# A nanobody against an anti-sigma factor antagonist

An arginine on one helix of the target stands out at this site, offering a long stem to pack against and a charged tip for hydrogen bonds. The target is an anti-sigma factor antagonist from Streptosporangiaceae, and the binder is a nanobody. All structures and effects described here are computed, so real binding may differ.

Target sequence: MVPPDDTAFEVVLGEPGECTVVHIHGAFDWVTSPPLKANVERLWDSLRGGCLVLDLGPMSFCDSTGVGTLIELLNGCRERGVRLVLAAPPAYLRGMLTTTGLIELFEVTETVEQALQGSAGGEAGAGHPSPSR

Starting nanobody: QVQLVETGGGLVQAGGSLRLSCAASGNLFNIYLMGWFRQAPGKQRELVAAIFRDGSTKYADSVKGRFTISRDNTKGSVYLQMNSLKPEDTAVYYCAALDFSSGGGLNQYWGRGTQVTVSS

Numbering runs sequentially along each chain rather than following an antibody scheme. The arginine is the target's R78, which faces the nanobody's CDR2. CDR1 lies against the target's I71, E72 and N75, CDR3 reaches its G68, and framework residues cover its stretch from T100 to L105. Every substitution is made in the nanobody.

## L106P

When L106P is introduced into the starting design, predicted binding is greatly weakened. L106 in CDR3 rests against the target's V67 and G68, whereas the mutant has no reliable placement on the target. Proline is shorter and restricts the backbone, which this version of the loop may not accommodate.

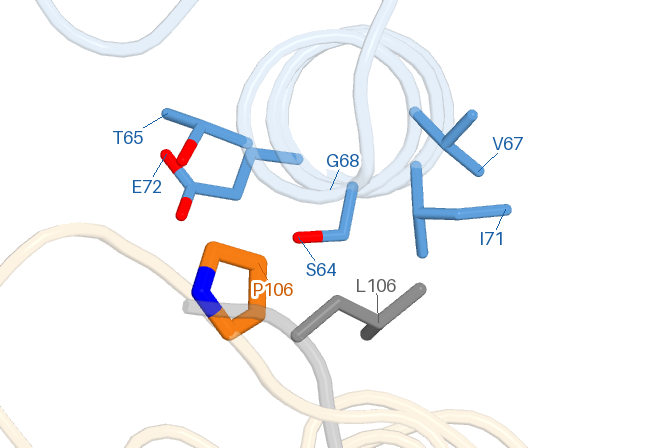
L106P near target S64, T65, V67, G68, I71 and E72, with the old side chain gray, the new one orange and target residues blue. Only one of the repeated predictions is pictured each time, with dashes for its possible hydrogen bonds; the description keeps to bonds found in a majority of the models.

## R53T

In the R53T mutant, the modelled interaction is much weaker. R53 in CDR2 forms a salt bridge with the target's E79 and a backbone hydrogen bond with its N75. Threonine is too short and uncharged to replace that bridge, which may be why no convincing complex emerges.

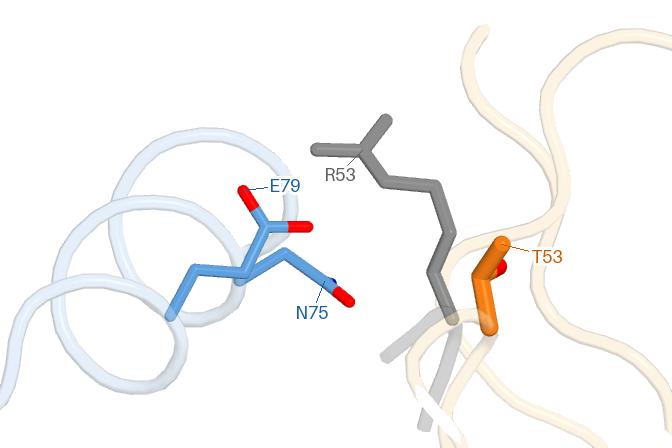
R53T laid onto the earlier design's pose, beside target N75 and E79.

## R53Y

Our model suggests that R53Y severely hinders recognition, again leaving the binding mode uncertain. Tyrosine restores much of arginine's size but offers no positive charge to the target's E79. Bulk alone appears insufficient.

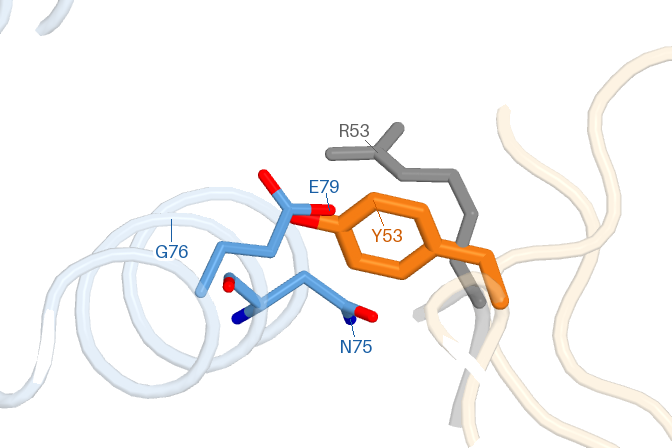
R53Y laid onto the earlier design's pose, beside target N75, G76 and E79.

## L98F

With L98F, predicted binding moves upward. L98 in CDR3 packs against the target's I71 and L102; phenylalanine keeps only L102, and the nanobody's F37 loses its own contact with that residue. An aromatic ring plausibly suits this hydrophobic patch, but the contacts do not explain the gain. This mutant becomes the best design so far.

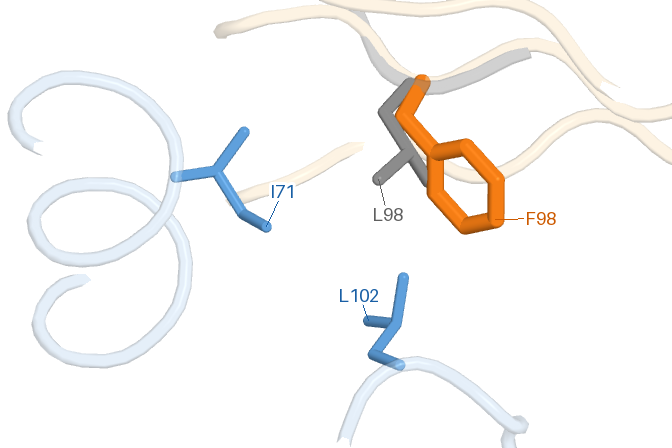
L98F beside target I71 and L102.

## G105L

Binding after G105L is expected to be worse than that of the best design so far. G105 in CDR3 grazes the target's S64 and T65, while leucine only brushes S64, and the nanobody's R53 stops packing against target N75. The added side chain finds little to bury and may cost the loop useful flexibility.

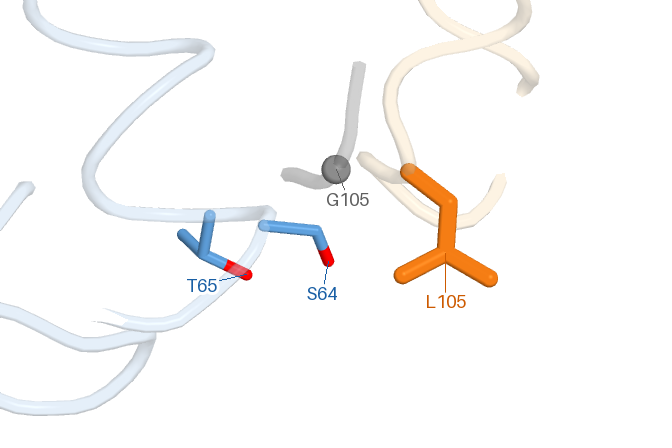
G105L beside target S64 and T65.

## S56D

Introducing S56D weakens predicted binding sharply. S56 in CDR2 hydrogen-bonds to the target's R78. Aspartate might seem a natural partner for arginine, yet the mutant cannot be placed with confidence. Perhaps the geometry suits only a small hydroxyl, or the added charge sits poorly near the nanobody's D54 and the target's E79.

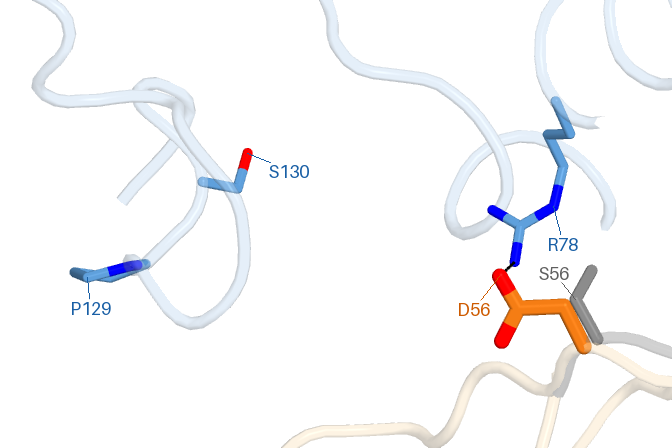
S56D with target R78, P129 and S130.

## Y32H

In the Y32H mutant, the computed interaction is weaker. Y32 in CDR1 lies across the target's I71, E72 and N75, with a backbone hydrogen bond to N75. Histidine makes only glancing contact with N75, and the nanobody's R53 also loses its hydrogen bond and packing there. The larger ring probably helps seat both loops on the helix.

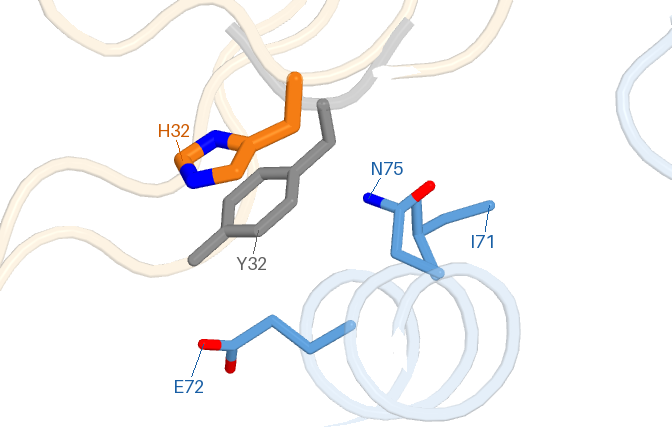
Y32H beside target I71, E72 and N75.

## F52H

The model suggests that F52H strongly impairs recognition. F52 in CDR2 presses against the target's L74 and R78, and no dependable pose is found with histidine. A smaller, more polar ring is probably a poor cover for the leucine and the arginine's stem.

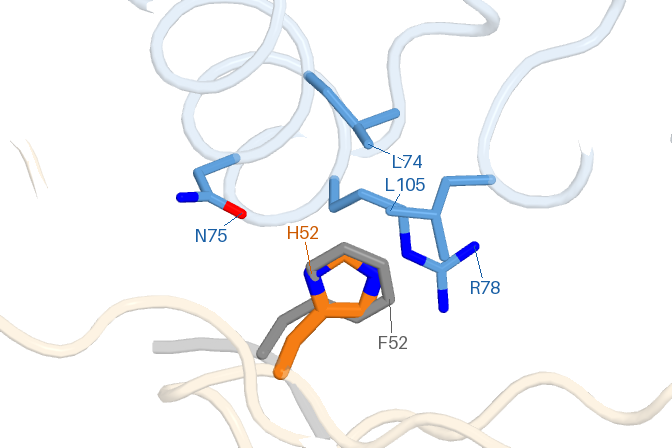
F52H among target L74, N75, R78 and L105.

## Q108M

For Q108M, the predicted change in binding is upward. Q108 in CDR3 skims the target's T100, whereas methionine lightly meets its L102. A flexible nonpolar chain may suit the edge of this hydrophobic patch better than an amide, although so faint a contact is thin evidence. M108 joins F98 in the best design so far.

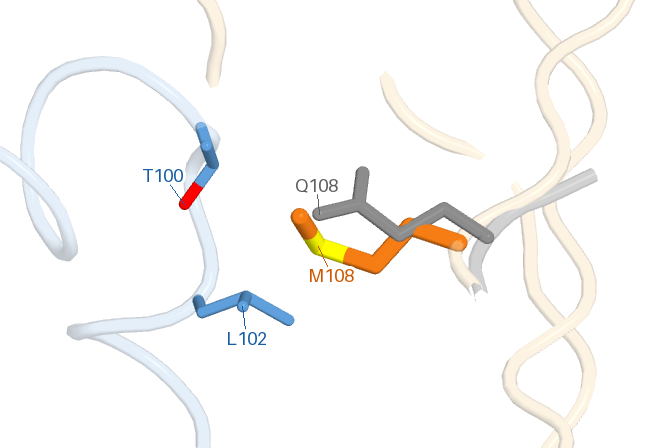
Q108M beside target T100 and L102.

## L106I

Predicted binding after L106I is on par with that of the best design so far. Isoleucine keeps leucine's contact with the target's G68 and adds its E72, but the nanobody's F100 loses G68. The packing seems merely redistributed, and leucine stays.

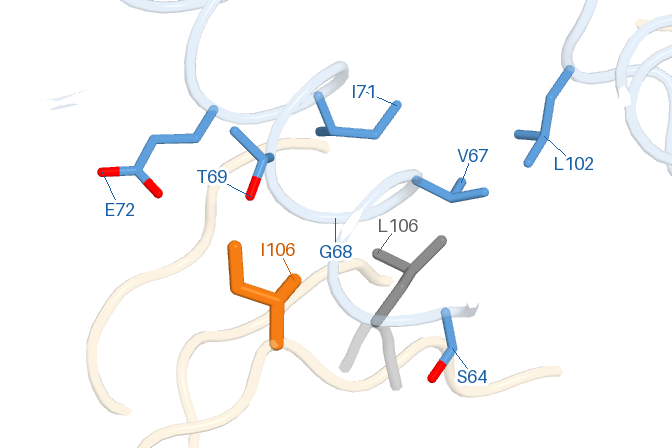
L106I with target S64, V67, G68, T69, I71, E72 and L102.

## T57I

When T57I is introduced, predicted binding improves. T57 in CDR2 makes a backbone hydrogen bond with the target's R78, while isoleucine only grazes that residue. Losing a bond does not account for an improvement, so the cause is unclear. I57 is carried forward.

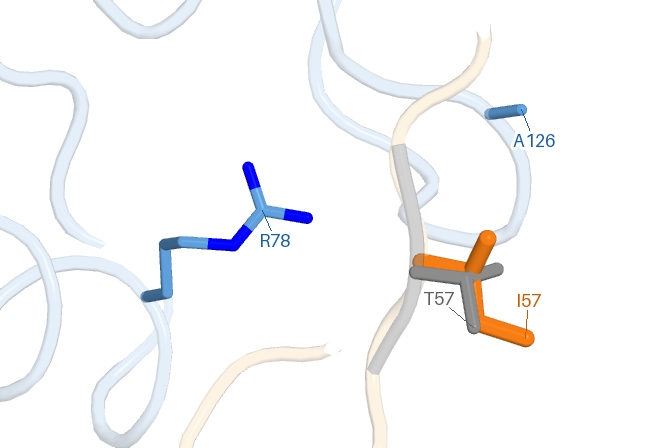
T57I with target R78 and A126.

## L106P

In the L106P mutant, now built on T57I/L98F/Q108M, the modelled interaction is strengthened. Leucine packs against the target's G68, and proline covers both G68 and T65. The nanobody's F98 shifts from target L102 to G68, and its F52 gains target N75.

Glycine leaves an open patch on a helix, where a compact ring can approach closely. The same substitution fared very badly in the starting design, so its value depends on the surrounding sequence. P106 enters the best design so far.

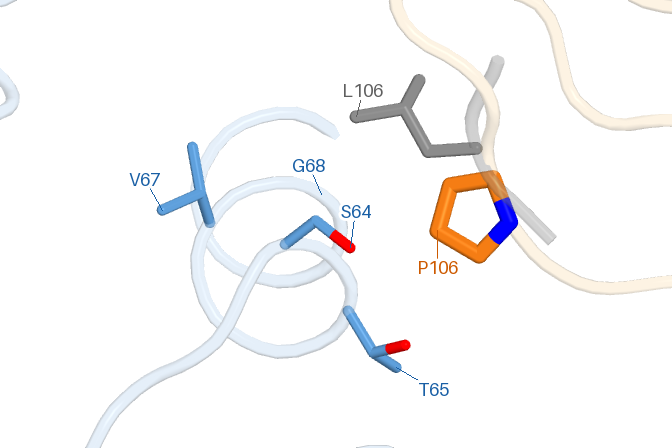
L106P beside target S64, T65, V67 and G68.

## R53N

Our model suggests that R53N greatly hinders recognition. Asparagine keeps the backbone hydrogen bond to the target's N75 but loses both the packing there and the salt bridge to E79. The nanobody's F98 also slips from target G68 back to L102. Threonine, tyrosine and asparagine all lack positive charge, which points to the salt bridge as arginine's key contribution.

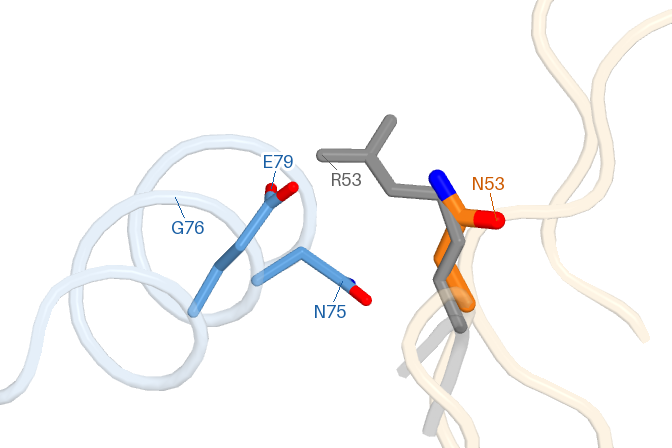
R53N beside target N75, G76 and E79.

## F100Y

F100Y moves predicted binding in neither direction to any clear degree. F100 in CDR3 leans on the target's E72, and tyrosine touches it more lightly. The added hydroxyl apparently brings nothing useful, so phenylalanine is retained.

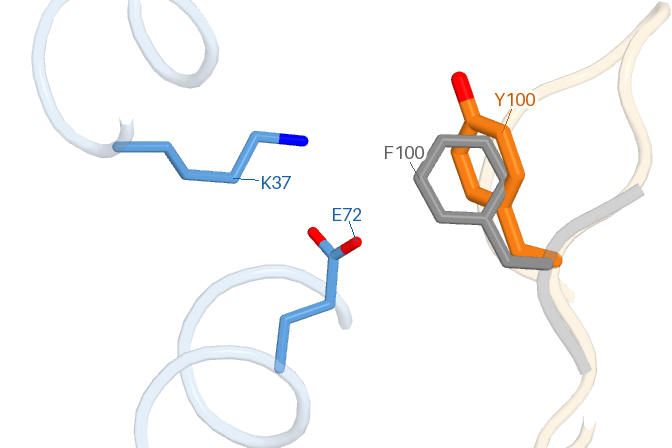
F100Y beside target K37 and E72.

## K58R

Binding after K58R is expected to be far worse than that of the best design so far. K58 in CDR2 packs against the target's L105, presumably through its hydrocarbon stem, while the mutant yields no trustworthy complex. Charge is conserved, so arginine's broader tip may be the obstacle.

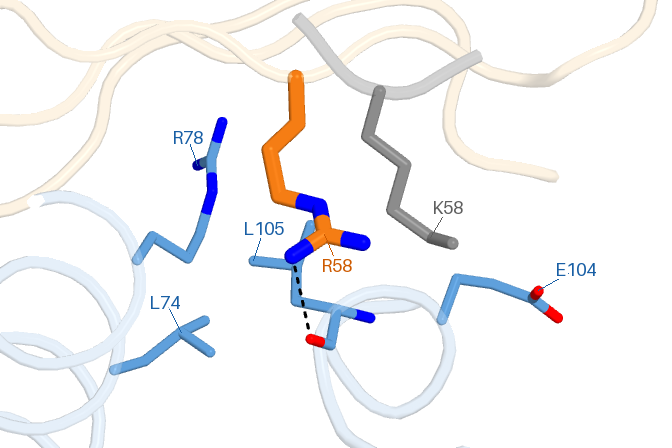
K58R among target L74, R78, E104 and L105.

## F98L

Restoring leucine with F98L greatly weakens predicted binding. F98 now packs against the target's G68 and I71, and without it the pose becomes uncertain. The starting design tolerated L98 alongside L106, but both mutants pairing L98 with P106 fare very badly. This suggests that the short proline needs the larger phenylalanine to fill the space over the helix.

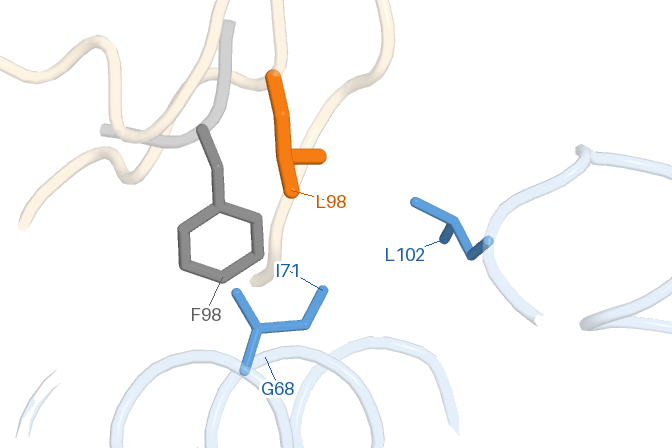
F98L beside target G68, I71 and L102.

## F52R

In the F52R mutant, the computed interaction is much weaker, with no well-defined pose. F52 now spans the target's L74, N75 and R78. Arginine would put positive charge beside R78 and, like histidine, replace a nonpolar ring with a more polar group.

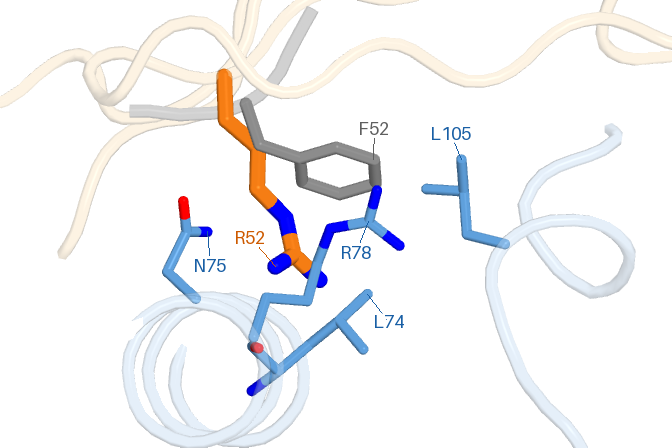
F52R laid onto the earlier design's pose, among target L74, N75, R78 and L105.

## The resulting design

The best design overall is T57I/L98F/L106P/Q108M. It is predicted to bind far better than the starting nanobody, with a confidently modelled interface.

Final sequence: QVQLVETGGGLVQAGGSLRLSCAASGNLFNIYLMGWFRQAPGKQRELVAAIFRDGSIKYADSVKGRFTISRDNTKGSVYLQMNSLKPEDTAVYYCAAFDFSSGGGPNMYWGRGTQVTVSS

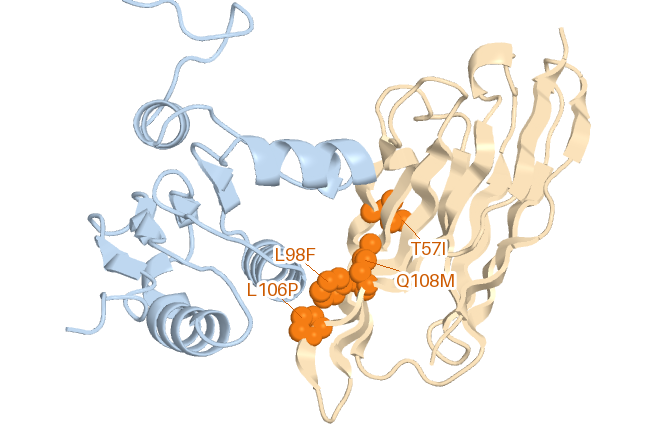
The whole final complex, with the target pale blue, the binder pale orange and side chains that differ from the start as orange spheres.

## What this target wants from a binder

Along the target's helix from E72 to E79, the predictions favor a large aromatic at nanobody position 32, a nonpolar ring at 52 over L74 and R78, arginine at 53 for E79, and a small hydroxyl at 56 for R78. Lysine is preferred at 58, against target L105.

Around the target's T65, G68 and I71, they favor F98 together with P106, while M108 supplies nonpolar contact with target L102. Isoleucine is favored at 57 for unclear reasons, and position 100 accepts either phenylalanine or tyrosine. The nanobody's L33, F37, R45, L47 and W110 cover the target's T100 to L105 stretch, but were never varied.

The predictions argue against removing the charge at 53, placing polar side chains at 52, or using histidine at 32, aspartate at 56, arginine at 58 or leucine at 105. They also disfavor proline at 106 when position 98 is leucine, so those two positions are best chosen together.